Target: integrase from Pseudomonadaceae, possibly one domain of it: MPSRAKNRKPVRDVAKRVKRGHKAYVVPTPRNDAGWVAGQSFLERNHLLLLSVQVGIKRLWDQAVCIDLDNETLVDRLADLPKRGGKAVRRYTADSAYERDDGQQGVCESKPSAFLAKHGEKHALAKKILNKYGKSFTTLTEEQFTPVFISNLENLLKATSEGQRHHAELAIEKLHKALVHQQRWLTQALKQSAGLSNADIFFGLAHGVLCADLSQSLFDSNSWVEAAHGSLDHLVFVEL
Binder, the starting design: GKEILKAVSKILTELEKFFERYPNSLTKEIKKIMTDIADALLKILDENADDIDEEDLIDLEEDIYMLKVDVKLA
Every structure and every outcome below comes from computation; none has been measured.

## Candidate 1: F19, Y65 and L73

The mutations are F19A/Y65K/L73W. In the starting design, F19 on helix 1 lies against the target's Y25 and F42. On helix 3, Y65 covers P112, A114 and F115, and L73 reaches F42, L43, F145 and I150. What happens when one ring is removed, one becomes a charge, and a leucine becomes a bulky tryptophan?

Result: Predicted affinity is far lower, and the starting design remains the working design. The model settles on no clear pose, so there are no new contacts to read. A likely reason is the combined loss of nonpolar surface at F19 and Y65, though the three changes cannot be separated.

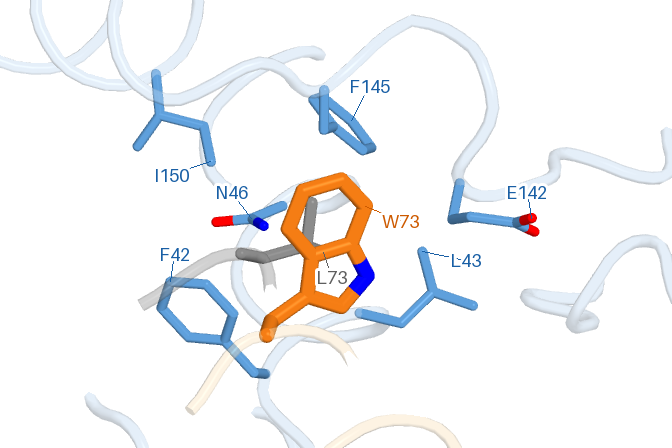
Close-up of L73W, with the old side chain gray, the new one orange and the target's F42, L43, N46, E142, F145 and I150 blue. Here and below, any dashes link polar atoms that lie close in one sampled model; a bond that most other predictions lack is treated as absent in the text.

## Candidate 2: K17, F19 and V69

Here the mutations are K17I/F19L/V69I. K17, on helix 1, has no lasting contact. F19 touches the target's Y25 and F42, while V69 on helix 3 touches L43 and E142. Can other nonpolar side chains do the same jobs?

Result: The candidate is inferior by the score, so the working design stands. L19 keeps F42 but loses Y25, I69 trades L43 for P112, and I17 only grazes R20. Leucine probably covers less than phenylalanine's flat ring, but the mutations arrive together and share the blame.

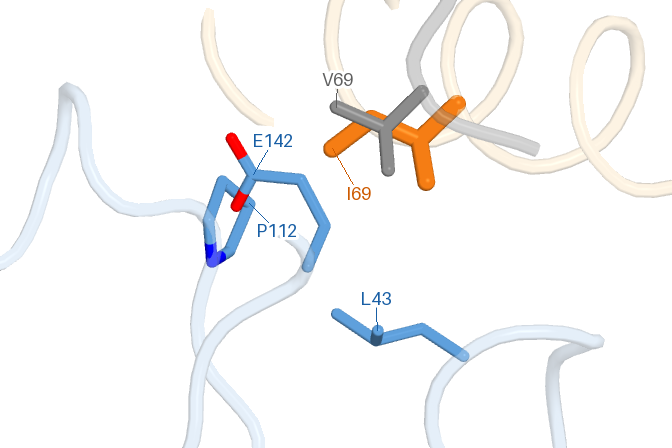
Close-up of V69I beside the target's L43, P112 and E142.

## Candidate 3: I58 and E62

The mutations are I58E/E62L, both on helix 3. I58 has only marginal contact with the target's F115 and K118. E62 is busier: it forms a salt bridge with K111, hydrogen-bonds to H119 and lies against F115. Which is worth more at 62, the charge or a greasy side chain?

Result: The modelled interaction gets stronger, and this candidate becomes the working design. L62 gives up the polar contacts and settles on P112 and F115, while E58 still only brushes F115. The likely gain is nonpolar contact at 62, though the pair was not split.

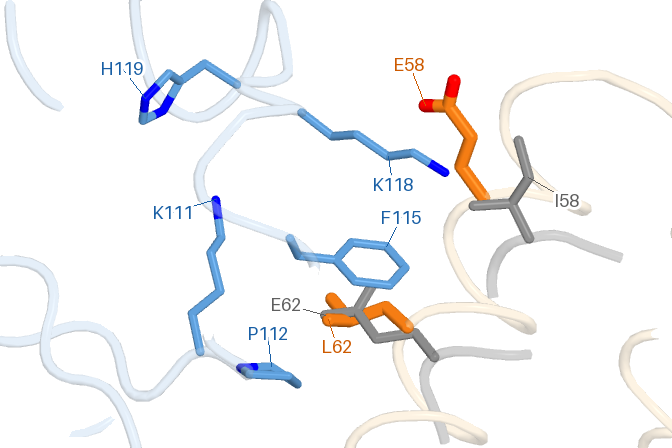
Close-up of E62L and I58E near the target's K111, P112, F115, K118 and H119.

## Candidate 4: D70

The single mutation is D70A. D70, on helix 3, uses its side chain to hydrogen-bond to the backbone of the target's F42 and L43, and it also touches S41 and F42. How much does the design depend on this one aspartate?

Result: Predicted affinity falls by a large margin, and the working design is unchanged. No clear pose emerges. Alanine's small methyl group cannot hydrogen-bond, which probably explains the drop, and here no other mutation confuses the picture.

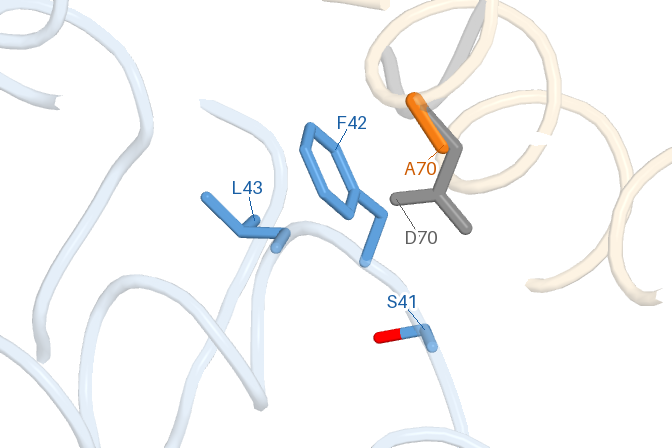
Close-up of D70A, laid onto the earlier design's pose, with the target's S41, F42 and L43.

## Candidate 5: E16 and E20

The mutations are E16P/E20Y on helix 1. E16 makes a salt bridge with the target's R17 and rests on K19. E20 hydrogen-bonds to H22 and touches A24 and Y25. Can this edge of the interface do without its two acids?

Result: By the score this candidate is far inferior, and the working design stays. P16 has no lasting contact, Y20 moves to K23, and the pose shifts, costing S9 and L12 their hold on R17. Proline tends to disrupt helices, and two negative charges vanish from a basic stretch; either could contribute.

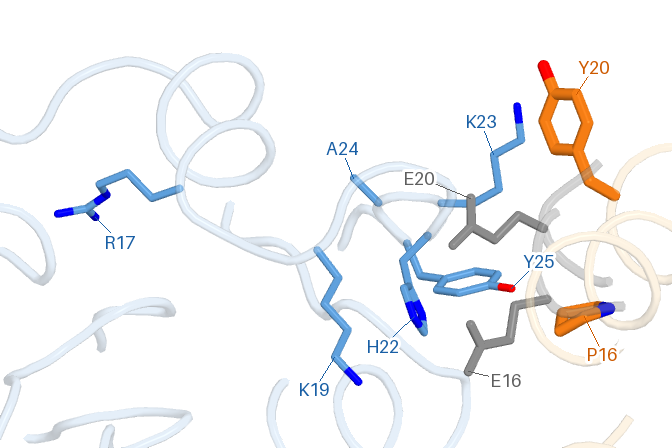
Close-up of E20Y and E16P around the target's R17, K19, H22, K23, A24 and Y25.

## Candidate 6: P23

The only mutation is P23M. P23 sits in the loop after helix 1 and has no lasting contact with the target. Does a longer, flexible, nonpolar side chain find anything to touch from here?

Result: The modelled interaction is stronger, and P23M is carried forward in the new working design. M23 now lies against the target's Y25 and F42, the same residues F19 uses. Added nonpolar contact beside these two rings is the likely reason.

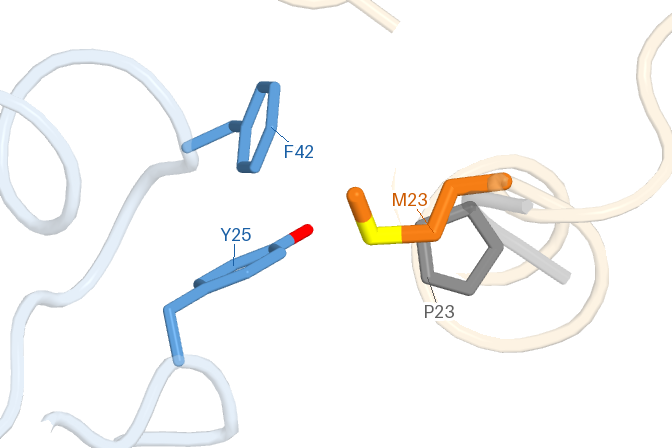
Close-up of P23M beside the target's Y25 and F42.

## Candidate 7: L62 and V69

The mutations are L62I/V69T on helix 3. L62 touches the target's P112 and F115; V69 touches L43, P112 and E142. Both replacements are branched next to the backbone, and threonine adds a hydroxyl. Are they close enough?

Result: Predicted affinity is lower, so the working design stays. I62 keeps only F115 and T69 only E142. The pose also shifts, and some helix 1 contacts move from R17 to R20. Lost nonpolar contact, especially with P112, probably matters, but the two mutations are not separated.

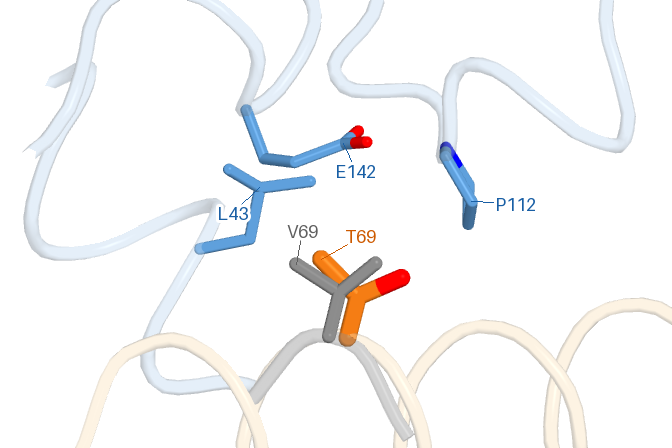
Close-up of V69T beside the target's L43, P112 and E142.

## Candidate 8: F19 and L60

The mutations are F19L/L60Y. F19 rests on the target's Y25 and F42, and L60 on helix 3 just grazes R17. Can a new tyrosine at 60 pay for a smaller side chain at 19?

Result: This one is inferior by the score, and the working design holds. Y60 does reach R20, but L19 barely meets Y25, and the shifted pose loses T13's hydrogen bond to R17 and E20's to H22. Losing the aromatic ring at 19 is a likely part of the cause.

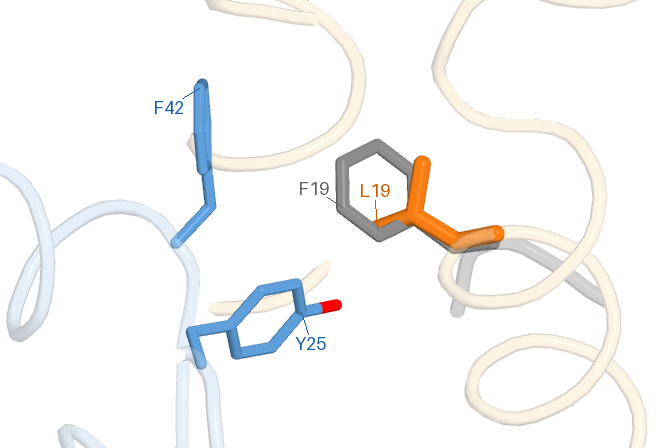
Close-up of F19L beside the target's Y25 and F42.

## Candidate 9: S9, L57 and Y65

The mutations are S9D/L57Y/Y65F. S9 on helix 1 touches the target's R17, L57 on helix 3 touches nothing lasting, and Y65 covers P112, A114 and F115. Does Y65 need its hydroxyl, or just its ring?

Result: Predicted affinity is about the same, and the working design is kept. F65 retains all three contacts, D9 and Y57 have none that last, and the pose shifts. The ring probably supplies most of the contact at 65, although an effect could be hidden by the other mutations.

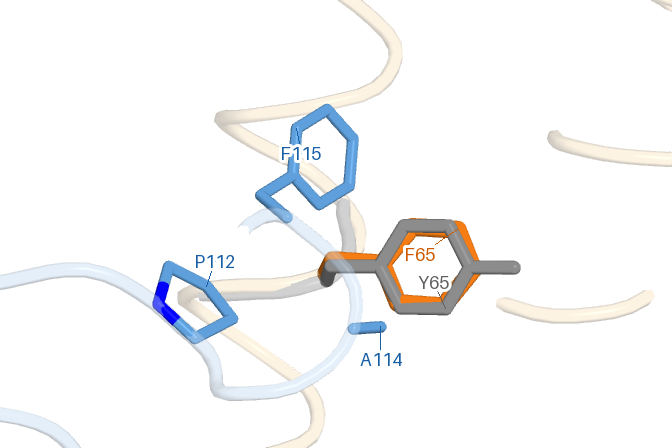
Close-up of Y65F beside the target's P112, A114 and F115.

## Candidate 10: D63, D70 and A74

The mutations are D63Q/D70Y/A74Y. D63 on helix 3 forms salt bridges with the target's R17 and K19. D70 hydrogen-bonds to the backbone of F42 and L43, and A74, at the chain's end, grazes F42. Can two tyrosines replace two acids?

Result: The modelled interaction is far weaker, and the working design stays. Y70 keeps a hydrogen bond to F42's backbone but not L43's, Y74 lies on F42, and Q63 moves to R20. E16's salt bridge with R17 is also lost. Fewer negative charges facing basic residues may explain much of this, but the shares are unknown.

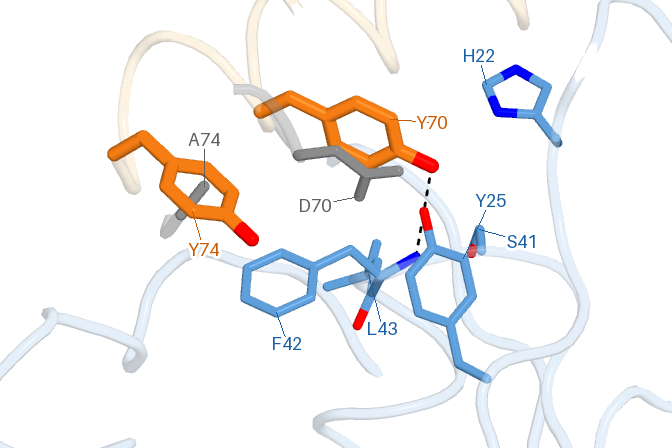
Close-up of D70Y and A74Y near the target's H22, Y25, S41, F42 and L43.

## Candidate 11: E55 and E58

The mutations are E55L/E58R on helix 3. E55 has slight contact with the target's K122, and E58 has slight contact with F115 and K118. What does a positive charge do here?

Result: Predicted affinity drops, so the working design is unchanged. R58 gains contact with F115 and a hydrogen bond to K118's backbone, yet L55 touches nothing lasting, and L12 and T13 lose R17 as the pose shifts. Placing arginine near the target's lysines probably adds repulsion.

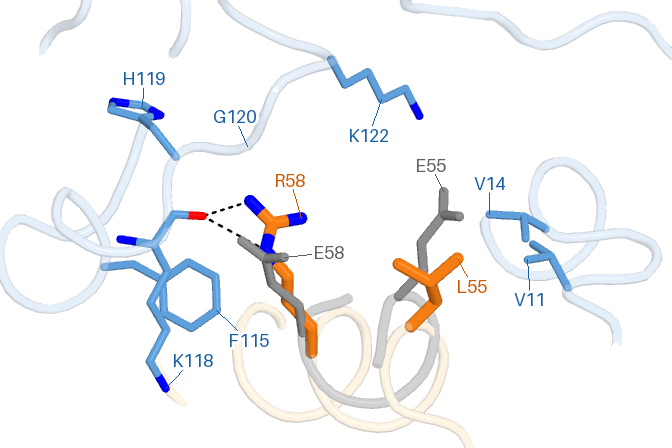
Close-up of E58R and E55L near the target's V11, V14, F115, K118, H119, G120 and K122.

## Candidate 12: L12 and E61

The mutations are L12T/E61Q. L12 on helix 1 lies on the target's R17. E61 on helix 3 forms a salt bridge with K118 and touches F115. Does the design notice a shorter side chain and a lost charge?

Result: The score barely separates the two, and the working design is retained. T12 still meets R17, and Q61 keeps F115 but not the salt bridge. Most of the contacts survive, which may be why little changes.

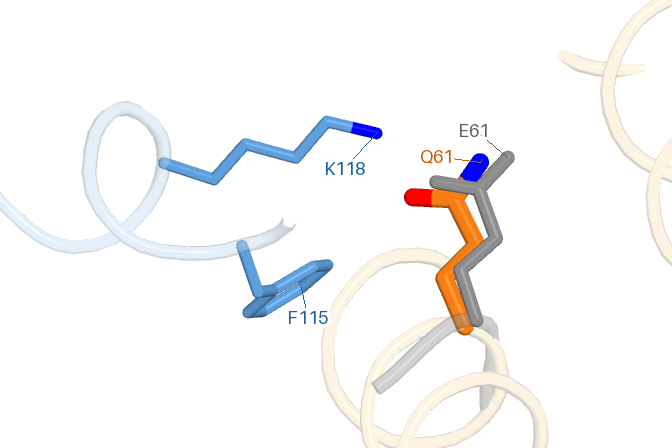
Close-up of E61Q beside the target's F115 and K118.

## Candidate 13: M23, E54 and L62

The mutations are M23K/E54D/L62E. M23 touches the target's Y25 and F42, E54 on helix 3 touches nothing lasting, and L62 lies on P112 and F115. Do charges at 23 and 62 serve better than nonpolar groups?

Result: Predicted affinity is far lower, and the working design stays. E62 gains salt bridges with K111 and K118 and a hydrogen bond to H119, while K23 still touches Y25 and F42. The extra polar contacts evidently do not compensate; lost nonpolar character is a plausible reason, with the blame unassigned.

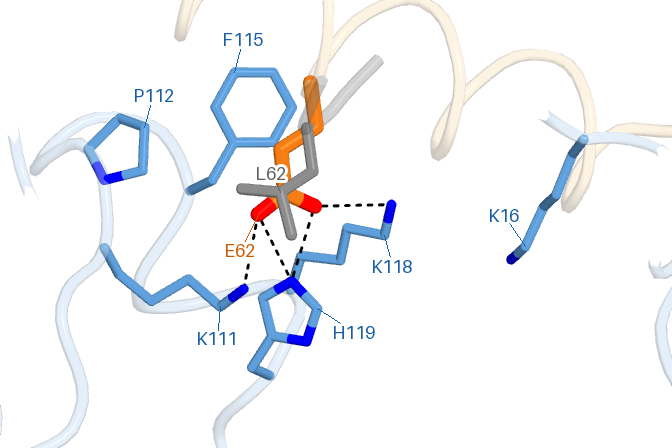
Close-up of L62E near the target's K16, K111, P112, F115, K118 and H119.

## Candidate 14: S9

The single mutation is S9D. S9, on helix 1, touches the target's R17. Does a negative charge here, tested alone, improve on serine?

Result: Predicted affinity is about the same, so the working design is not replaced. D9 does form a salt bridge with R17, as opposite charges would suggest. The contacts do not show why this brings no clear gain.

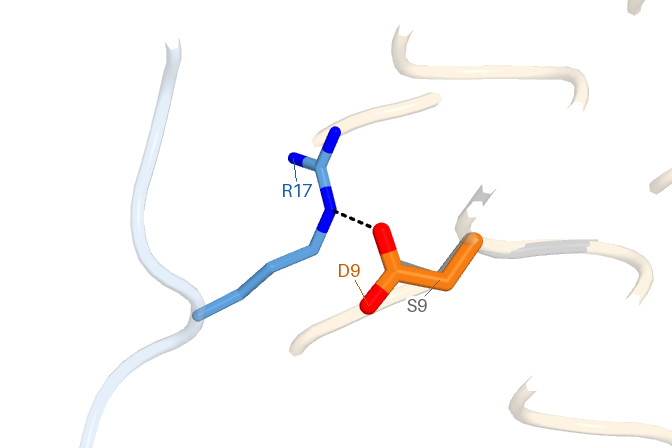
Close-up of S9D beside the target's R17.

## Candidate 15: T13 and M23

The mutations are T13Y/M23L. T13 on helix 1 hydrogen-bonds to the target's R17, and M23 lies against Y25 and F42. Is methionine special at 23, or will leucine do?

Result: The two designs are roughly level by the score, and the working design remains. L23 keeps both contacts. Y13 moves to R20, and the shifted pose costs L12 its contact with R17. Leucine is probably a fair stand-in at 23, since it is also nonpolar.

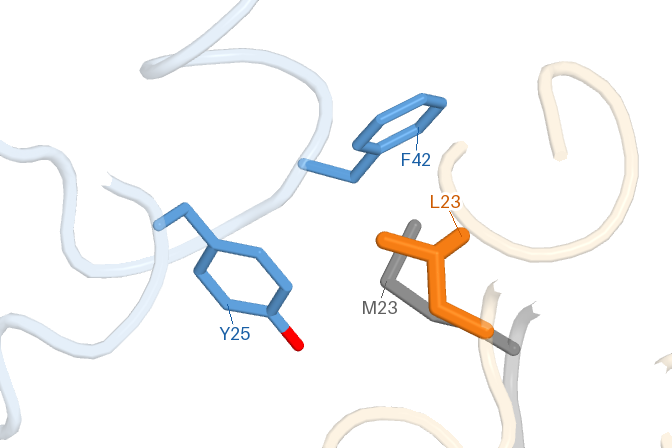
Close-up of M23L beside the target's Y25 and F42.

## Candidate 16: S9, R21 and E58

The mutations are S9D/R21K/E58I. S9 touches the target's R17, R21 on helix 1 has no lasting contact, and E58 only brushes F115 and K118. What does returning isoleucine to 58 do now that L62 is its neighbor?

Result: The modelled interaction gets stronger, and this candidate becomes the working design. I58 lies on F115 and H119, D9 forms a salt bridge with R17, and K21 still touches nothing lasting. Because S9D alone changed little, nonpolar contact at 58 is the likelier source, though R21K is not ruled out.

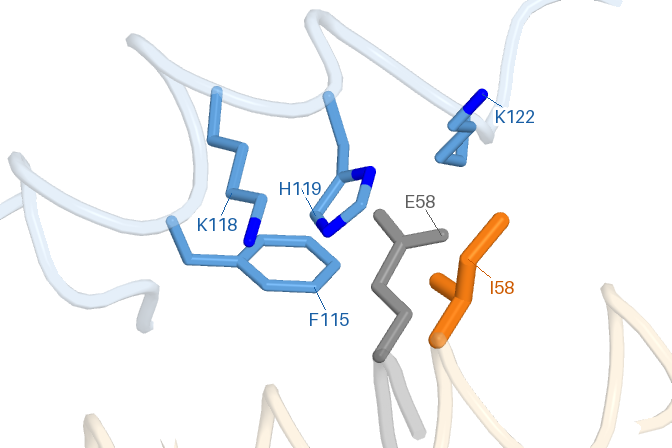
Close-up of E58I near the target's F115, K118, H119 and K122.

## Candidate 17: E14 and Y65

The mutations are E14K/Y65F. E14 on helix 1 has no lasting contact, and Y65 covers the target's P112, A114 and F115. Is either side chain replaceable in this new setting?

Result: The candidate is inferior by the score, and the working design stays. F65 keeps all three contacts and K14 makes none, but D46 loses its salt bridge with K118 and E61 its hydrogen bond to H119. Neither mutation's own contacts explain the drop.

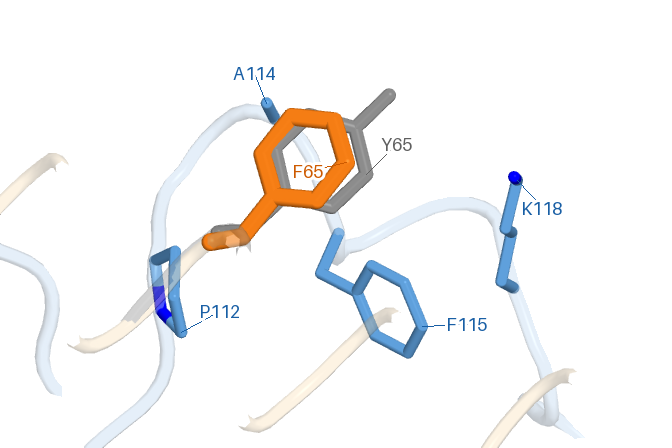
Close-up of Y65F near the target's P112, A114, F115 and K118.

## What this target wants from a binder

The best design overall is candidate 16, which differs from the start by S9D/R21K/P23M/E62L and has far higher predicted affinity: GKEILKAVDKILTELEKFFEKYMNSLTKEIKKIMTDIADALLKILDENADDIDEEDLIDLELDIYMLKVDVKLA

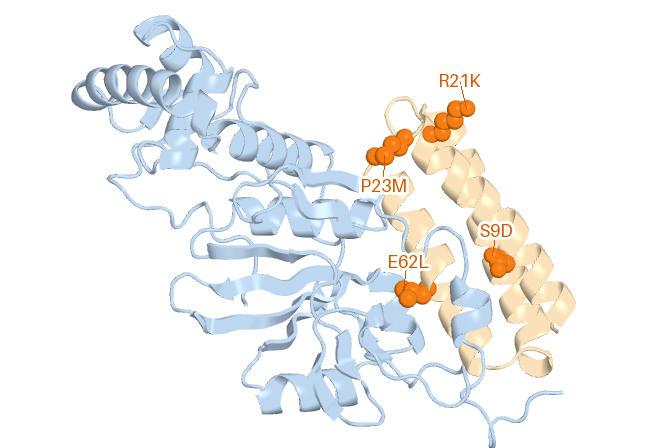
The whole final complex, with the target pale blue, the binder pale orange and the side chains that differ from the start shown as orange spheres.

The predictions favor a nonpolar strip with acids around it. On helix 3, L62, Y65, M66, V69 and L73 cover the target's L43, P112, F115 and nearby residues. Position 62 favors leucine; glutamate and isoleucine appear only in weaker combinations. Position 65 favors an aromatic ring, with the value of its hydroxyl unsettled. At 69, neither isoleucine nor threonine helped, though each came with other mutations. I58 adds to this strip, and arginine there looks unwise.

F19 and M23 share the target's Y25 and F42. Phenylalanine looks best at 19, and 23 favors a flexible nonpolar side chain, with leucine a probable substitute.

D70 is the clearest requirement: its side chain holds the backbone of F42 and L43, and alanine alone brings a large predicted loss. Acids at 9, 16, 61 and 63 face the target's basic residues, R17, K19 and K118. They are not equally important: S9D alone changes little, and E61Q is tolerated alongside L12T.

What to avoid, then, is removing D70, trimming F19, putting charge into the nonpolar strip, or placing proline within helix 1. Apart from D70, these cautions rest on mutations made together, so each deserves a test alone.